Designing a minibinder for a Saccharopolyspora PAAR protein

How can a helix grip a surface where greasy, polar and charged side chains lie side by side? Burying nonpolar groups is favorable, but stripping water from a charge is costly unless the charge finds a partner. That is the problem posed by this patch of strands and loops on a PAAR motif-containing protein from Saccharopolyspora.

Target sequence: MTGKLIDATTALHCPHGGRISAASGSSAVRVDGRQARTAADVFTVIGCPLMINGHRDPCLTVRWNPPSQAVLVDGVPLLLDSTDGQCFGADLVPRGRPVVRGGSEVSSR

Starting binder, 85 residues long: DNEEELAKKLKNPEEARKFFEEIISEVDLSDRQRREAYEILSFAIAAIRQIQEQLDEEEREELMPRLAIAFIRAILEIIREANNQ

Co-folded model of the target and the binder:
């Protein structure tokens, strides 16, 4: 398993600068005292400024595609900064990959 | 389907969950298809609730119906695939 753990302190943004946050009541999973993010957490995008053809069309949601060998906690994959993901607009049209900042360098054990 | 009526249901999370859970349970889906449909429904409800809180009124009026309809279409696509098997 490679990559930095995505946890509650990880700064995530869409490619256009919108902030990605997990829904309230998301995962209680902890790894080395950190609140880990998993594929079961719901992610939304706030403040994406994207305009397409003069109309607001911001990123709104994120979906992750963890690999088959991802580490599971309670049956759900942990997210790493190397995990494949996609930001989507209102019509669920892909808008690019999530951008990860400040991820943990500690590997999940 | 009246997509506008269905989108209104997604604005009320508890009503939406019950309504779509009943529809999904009545369709002959494989275990994989059923799991995927419930995952999309759960994701849609949580996402719509959170996004509504973060948008201003103008943004909500423009974007939330599009998003709700897109989620509904995703669920209906699973049902359509099941009917073609």
């Amino acid at each position: 398993m490679t990559g930095k753990l995505i946890d509650a302190t990880t700064a995530l943004h869409c490619p256009h600068g919108g902030r990605i946050s997990a829904a309230s009541g998301s995962s209680a999973v902890r790894v080395d005292g950190r609140q880990a993010r998993t594929a079961a957490d719901v992610f939304t995008v706030i403040g994406c400024p994207l305009m397409i053809n003069g109309h607001r069309d911001p990123c709104l949601t994120v979906r992750w595609n963890p690999p088959s060998q991802a580490v599971l906690v309670d049956g759900v994959p942990l997210l790493l900064d190397s995990t494949d993901g996609q930001c989507f607009g209102a019509d669920l049209v892909p808008r690019g990959r999530p951008v990860v900042r400040g991820g943990s360098e500690v590997s999940s054990r | 389907d009246n997509e506008e009526e269905l989108a209104k249901k997604l604005k009320n999370p508890e009503e939406a969950r019950k309504f779509f859970e009943e529809i999904i349970s009545e369709v002959d889906l494989s275990d994989r298809q059923r799991r995927e449909a419930y995952e999309i429904l759960s994701f849609a409800i949580a996402a719509i609730r959170q996004i509504q809180e973060q948008l201003d009124e103008e943004e909500r009026e423009e974007l939330m119906p599009r998003l709700a309809i897109a989620f509904i279409r995703a669920i209906l696509e699973i049902i359509r695939e099941a009917n073609n098997q």

The binder meets the target with helices 3 and 4. Each candidate makes one or more changes to the template, meaning the best design so far. All structures are computed, and each outcome comes from comparing predicted interfaces, with nothing measured.

1. Does Q50Y+R66S+A70Q improve binding, or is it a liability? It is predicted to be a large liability. In the template, binder Gln50 on helix 3 hydrogen-bonds to target Thr44 and the Ala23 backbone. On helix 4, Arg66 forms salt bridges with target Asp57 and Asp91, while Ala70 rests against target Asp91 and Leu92. The candidate cannot be placed reliably, and no single change can be blamed.

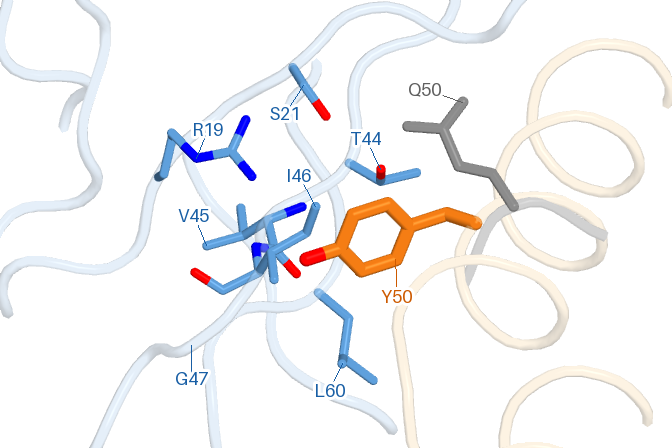
Q50Y overlaid on the template's pose near target Thr44, Ile46 and Leu60, with the old side chain gray, the new one orange and target residues blue. Only one of the repeated predictions is pictured each time, with dashes for its possible hydrogen bonds; a bond that most other predictions lack is treated as absent in the text.

2. What happens to binding with Q50E? It is predicted to stay about level, and the template stands. Binder Glu50 still touches target Ala23, but trades glutamine's hydrogen bonds for one to target Ser24. The two side chains are nearly the same shape, and the new bond may offset the losses.

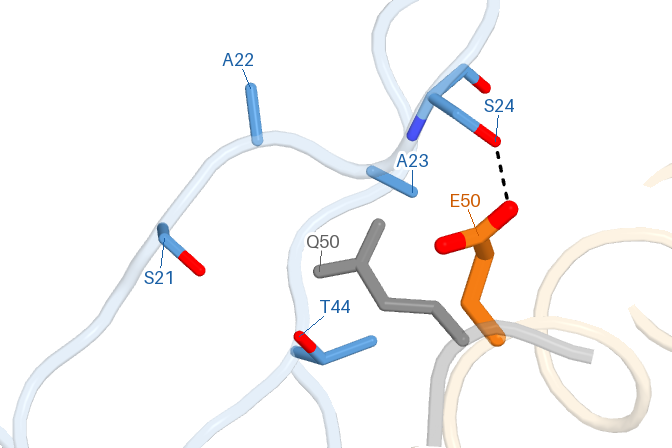
Q50E beside target Ala23, Ser24 and Thr44.

3. Does binding rise after F20H+A46L? Yes, predicted binding rises, and both changes enter the template. Leu46 on helix 3 meets target Val42 as alanine did, perhaps burying more nonpolar surface. Binder Phe43 gains contact with target Arg63, and binder Gln50 bonds to the backbone of target Ser24. Position 20 on helix 2 has no lasting target contact before or after, though an indirect contribution remains possible.

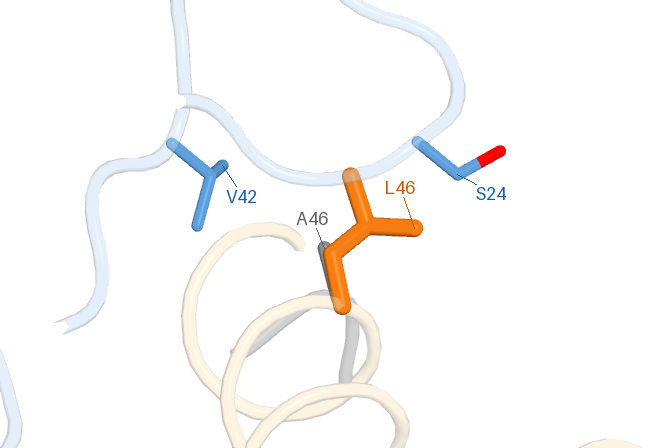
A46L with target Ser24 and Val42.

4. With F71G, does the binder become more or less sticky toward the target? Far less sticky, according to the prediction. Phe71 on helix 4 leans on target Leu92, and with glycine no dependable binding arrangement emerges. Losing the ring removes nonpolar surface, and glycine's flexibility may also loosen the helix.

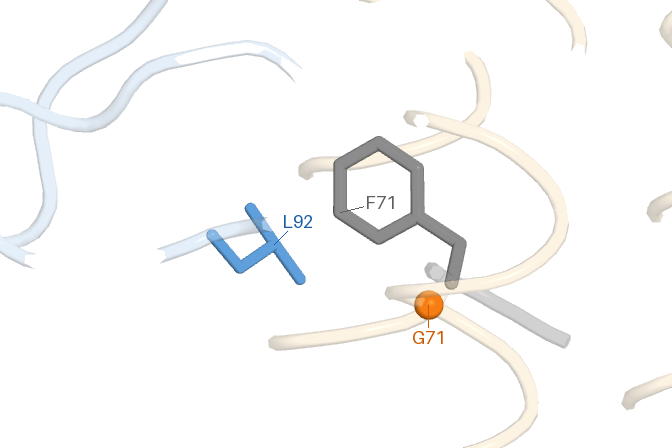
F71G next to target Leu92.

5. Does R66K retain, exceed or fall short of the template's binding? It is predicted to exceed it, and becomes the template. Binder Arg66 pairs with target Asp57 and Asp91 and touches Ala90, whereas lysine keeps only the Asp57 bridge. The binder shifts: its Glu39 now pairs with target Arg63, and its Phe43 leaves target Val42 and gains Phe88 and Leu92. Binder Gln50 releases target Ala23 and Ser24. The benefit plausibly comes from this new seating.

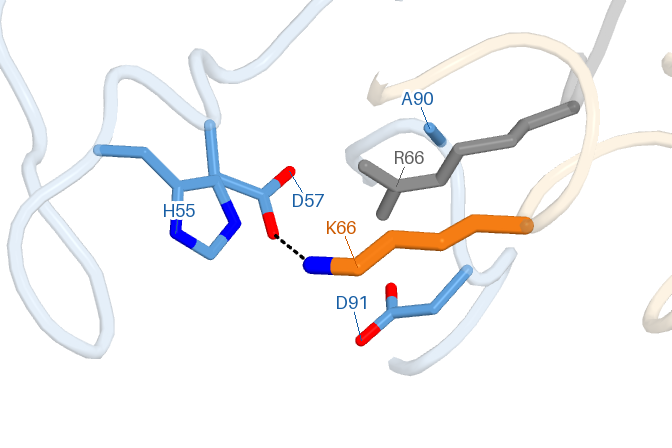
R66K among target His55, Asp57, Ala90 and Asp91.

6. Does E62Y help binding, or hinder it? It is predicted to hinder it. Glu62 on helix 4 only grazes target His55, and tyrosine merely brushes His55 and Arg56. The binder slides back toward its earlier contacts with target Val42, Ala23 and Ser24, losing the bridge to target Arg63 and the hold of its Phe43 on target Phe88 and Leu92. That reversal may explain the drop.

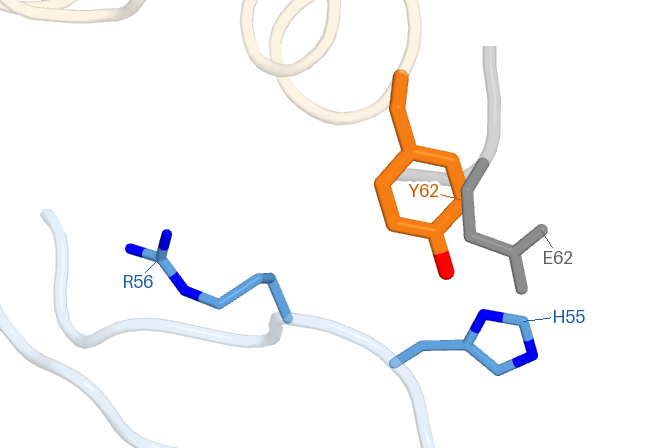
E62Y near target His55 and Arg56.

7. What happens to binding with F43M+L46T+E62Y? It is expected to go up, and all three changes carry forward. Binder Phe43 touches target Thr61, Arg63, Phe88 and Leu92, while the flexible methionine keeps only Phe88. Binder Thr46 retains leucine's contacts with target Val42 and Thr61 but gives up Thr44. Binder Tyr62 now settles against target His55. Since tyrosine alone was unfavorable, its effect may depend on the other changes, or they may simply outweigh it.

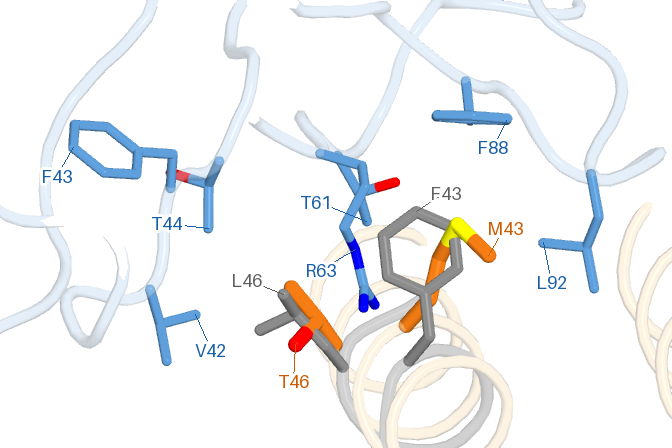
F43M+L46T with target Val42, Thr61, Arg63 and Phe88.

8. Does binding rise after K66A+L67D+F71M? No, predicted binding falls sharply, leaving no trustworthy placement. Alanine cannot replace the salt bridge from binder Lys66 to target Asp57. Aspartate puts a charge where Leu67 on helix 4 covers target Ala90 and Leu92. Binder Phe71 only skims Leu92 in this template, but might support the fold. Any of these changes could contribute.

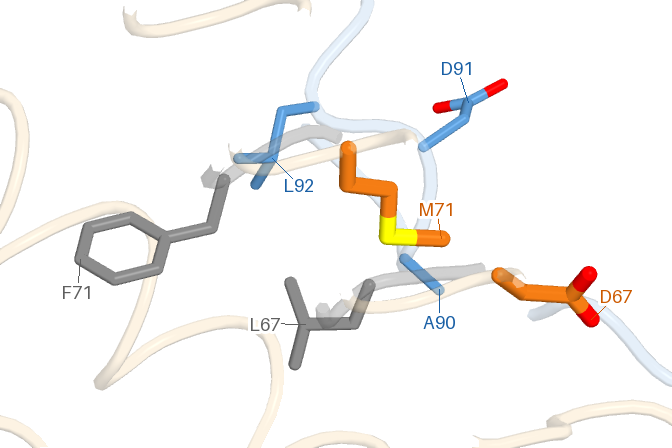
L67D+F71M overlaid on the template's pose beside target Ala90, Asp91 and Leu92.

9. With S42D+Q54M, does the binder become more or less sticky? It is modelled as much less sticky. Gln54 on helix 3 hydrogen-bonds to the backbone of target Val45. Methionine lacks the amide and makes only glancing contact with target Val45, Ile46 and Gly47. The lost bond is a plausible cause, although binder Asp42, which like serine has no consistent target contact, may share the blame.

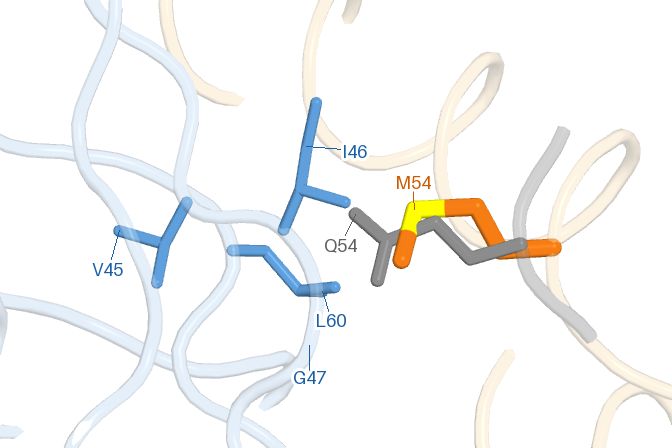
Q54M alongside target Val45, Ile46 and Gly47.

10. Does A47L+L67F+A70K match, exceed or fall short of the template? Its computed binding falls short. Leu47 on helix 3 extends alanine's contact with target Leu60 to Thr61 and Leu92. Binder Phe67 keeps target Ala90 but loses Leu92, and binder Lys70 keeps alanine's partners. The binder also gains contacts with target Arg56 and Pro58, while its Thr46 leaves target Thr61. This mix of gains and losses does not readily explain the decline.

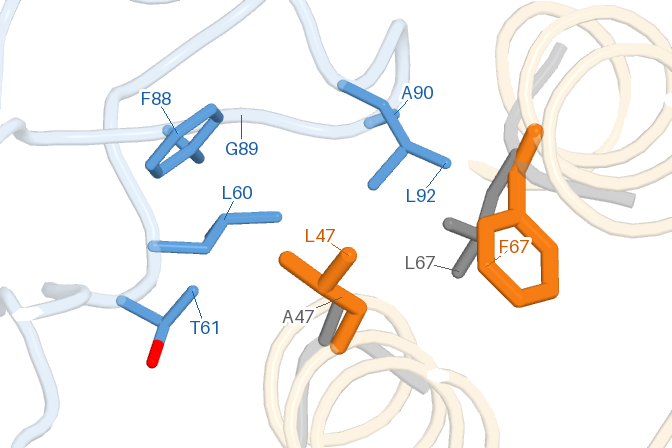
A47L+L67F with target Leu60, Thr61, Ala90 and Leu92.

11. Does E39K improve binding, or is it a liability? It is a severe liability in the prediction, which finds no reliable complex. Glu39 on helix 3 forms a salt bridge with target Arg63. Lysine reverses the charge, probably turning attraction into repulsion.

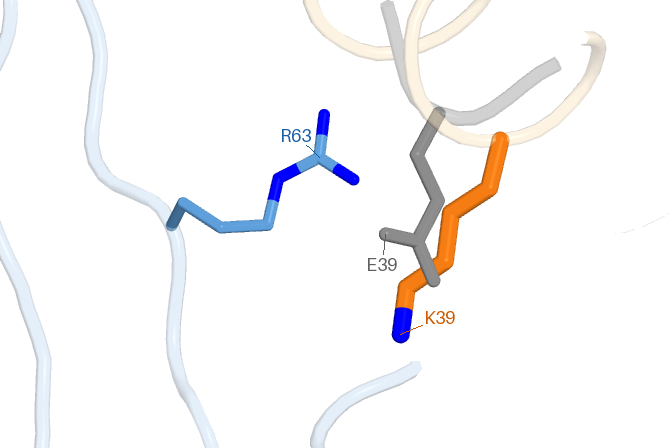
E39K overlaid on the template's pose near target Arg63.

12. What happens to binding with Q50H? It is predicted to drop steeply. Binder Gln50 lies against target Thr44 and Leu60, while histidine scarcely reaches Thr44. One helical turn away, binder Gln54 loses its bond to the target Val45 backbone. The rigid ring seems to fit this strand surface less well than a flexible chain.

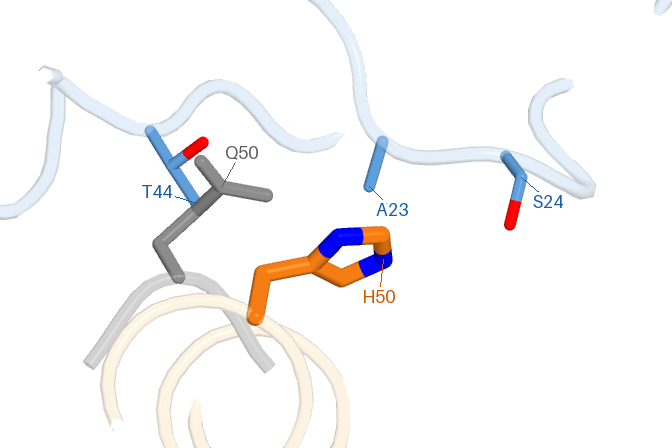
Q50H near target Ala23, Ser24 and Thr44, with the template overlaid on the candidate's pose.

13. Does binding rise after E59D? No, computed binding falls a long way, and the binder's position becomes uncertain. Glu59 on helix 4 both lies along target Arg56 and forms a salt bridge with it. Aspartate has the same charge but is one carbon shorter, which suggests that reach matters here.

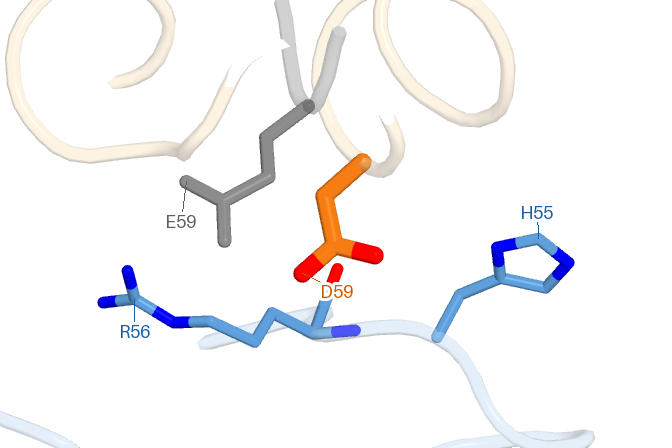
E59D overlaid on the template's pose beside target His55 and Arg56.

14. With E39D+A47I+L67N, does the binder become more or less sticky? Less sticky, by prediction. Binder Asp39 preserves the bridge to target Arg63, and binder Ile47 adds target Thr61 and Gly89 to its Leu60 contact. The polar Asn67 keeps target Ala90 but loses Leu92. Elsewhere, binder Leu55 gains target Pro58 and binder Thr46 loses target Val42. Poorer nonpolar cover of Leu92 may matter, but the changes are not separated.

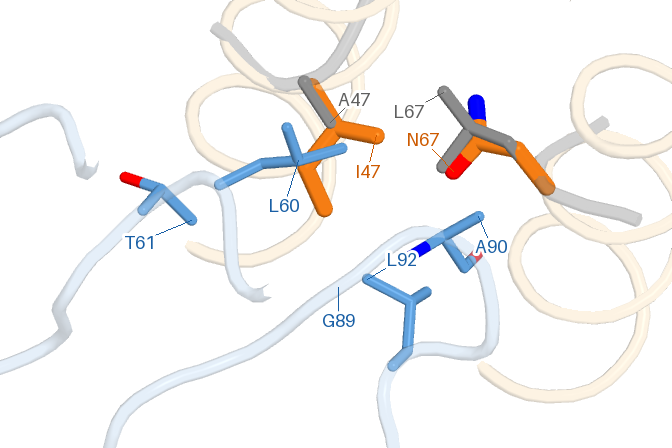
A47I+L67N among target Leu60, Thr61, Gly89, Ala90 and Leu92.

15. Does M43F retain, exceed or fall short of the template's binding? It is predicted to fall far short. Binder Met43 touches target Phe88, whereas the restored phenylalanine sits on target Val42 and Thr61. The binder shifts, its Gln50 moves from target Leu60 toward Ala23, and its Glu39 loses target Arg63. This single change shows that methionine is favored in this template, probably because it accommodates the seating that allows that bridge.

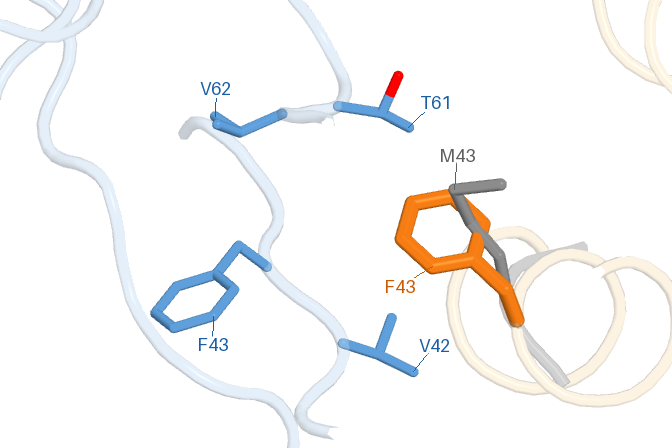
M43F near target Val42 and Thr61, with the template overlaid on the candidate's pose.

16. Does T46N+Q50Y+Q54D help binding, or hinder it? It is predicted to hinder it greatly. Binder Asn46 only grazes target Val42 and Thr61, where threonine sat snugly. Binder Tyr50 keeps target Leu60 and swaps target Thr44 for Ile46. Binder Asp54, shorter than glutamine and lacking its amide, loses the bond to target Val45. Together the changes appear to loosen helix 3 from the strands.

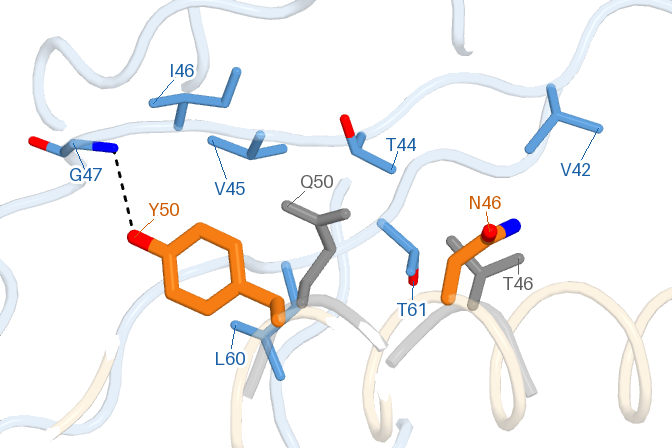
T46N+Q50Y with target Val42, Thr44, Ile46, Leu60 and Thr61.

The best design overall is candidate 7, which differs from the start by F20H+F43M+A46T+E62Y+R66K. Its predicted binding is far better than the starting binder's, and its interface is modelled with confidence.

Final sequence: DNEEELAKKLKNPEEARKFHEEIISEVDLSDRQRREAYEILSMAITAIRQIQEQLDEEEREYLMPKLAIAFIRAILEIIREANNQ

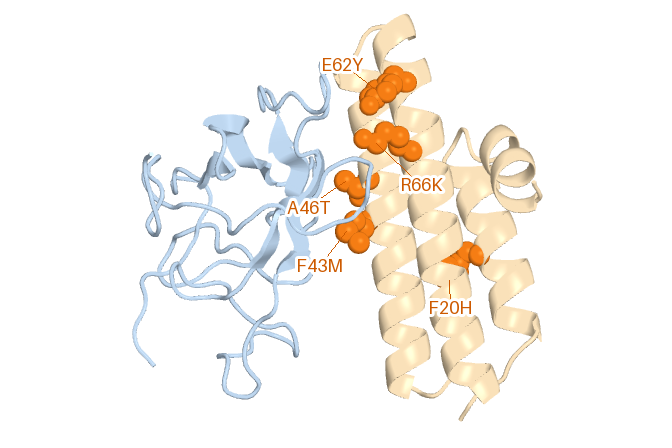
The whole final complex, with the target pale blue, the binder pale orange and side chains that differ from the start as orange spheres.

What, then, does this target want from a binder? The predictions favor nonpolar contacts framed by matched charges: an acid at binder position 39 for target Arg63, a full-length glutamate at 59 for target Arg56, and lysine over arginine at 66 for target Asp57.

On helix 3, they favor flexible Met43 against target Phe88 and Gln50 across target Thr44 and Leu60. Glutamate at 50 is tolerated, but is tried only in the starting design. Evidence from combined changes also points to binder Thr46 on target Val42 and Thr61, a small Ala47, and a Gln54 amide for the target Val45 backbone. With the same caution, helix 4 seems best served by nonpolar Leu67 and Ala70 over the target loop from Ala90 to Leu92. Binder His20 and Tyr62 are carried along without a demonstrated benefit of their own.

The predictions argue against a positive charge at binder position 39, a shortened acid at 59, glycine at 71, and rings at 43 or 50 in the final design. Bulkier residues at 47 add contacts, yet both candidates carrying them fare worse, so extra contact alone is a poor guide to predicted binding.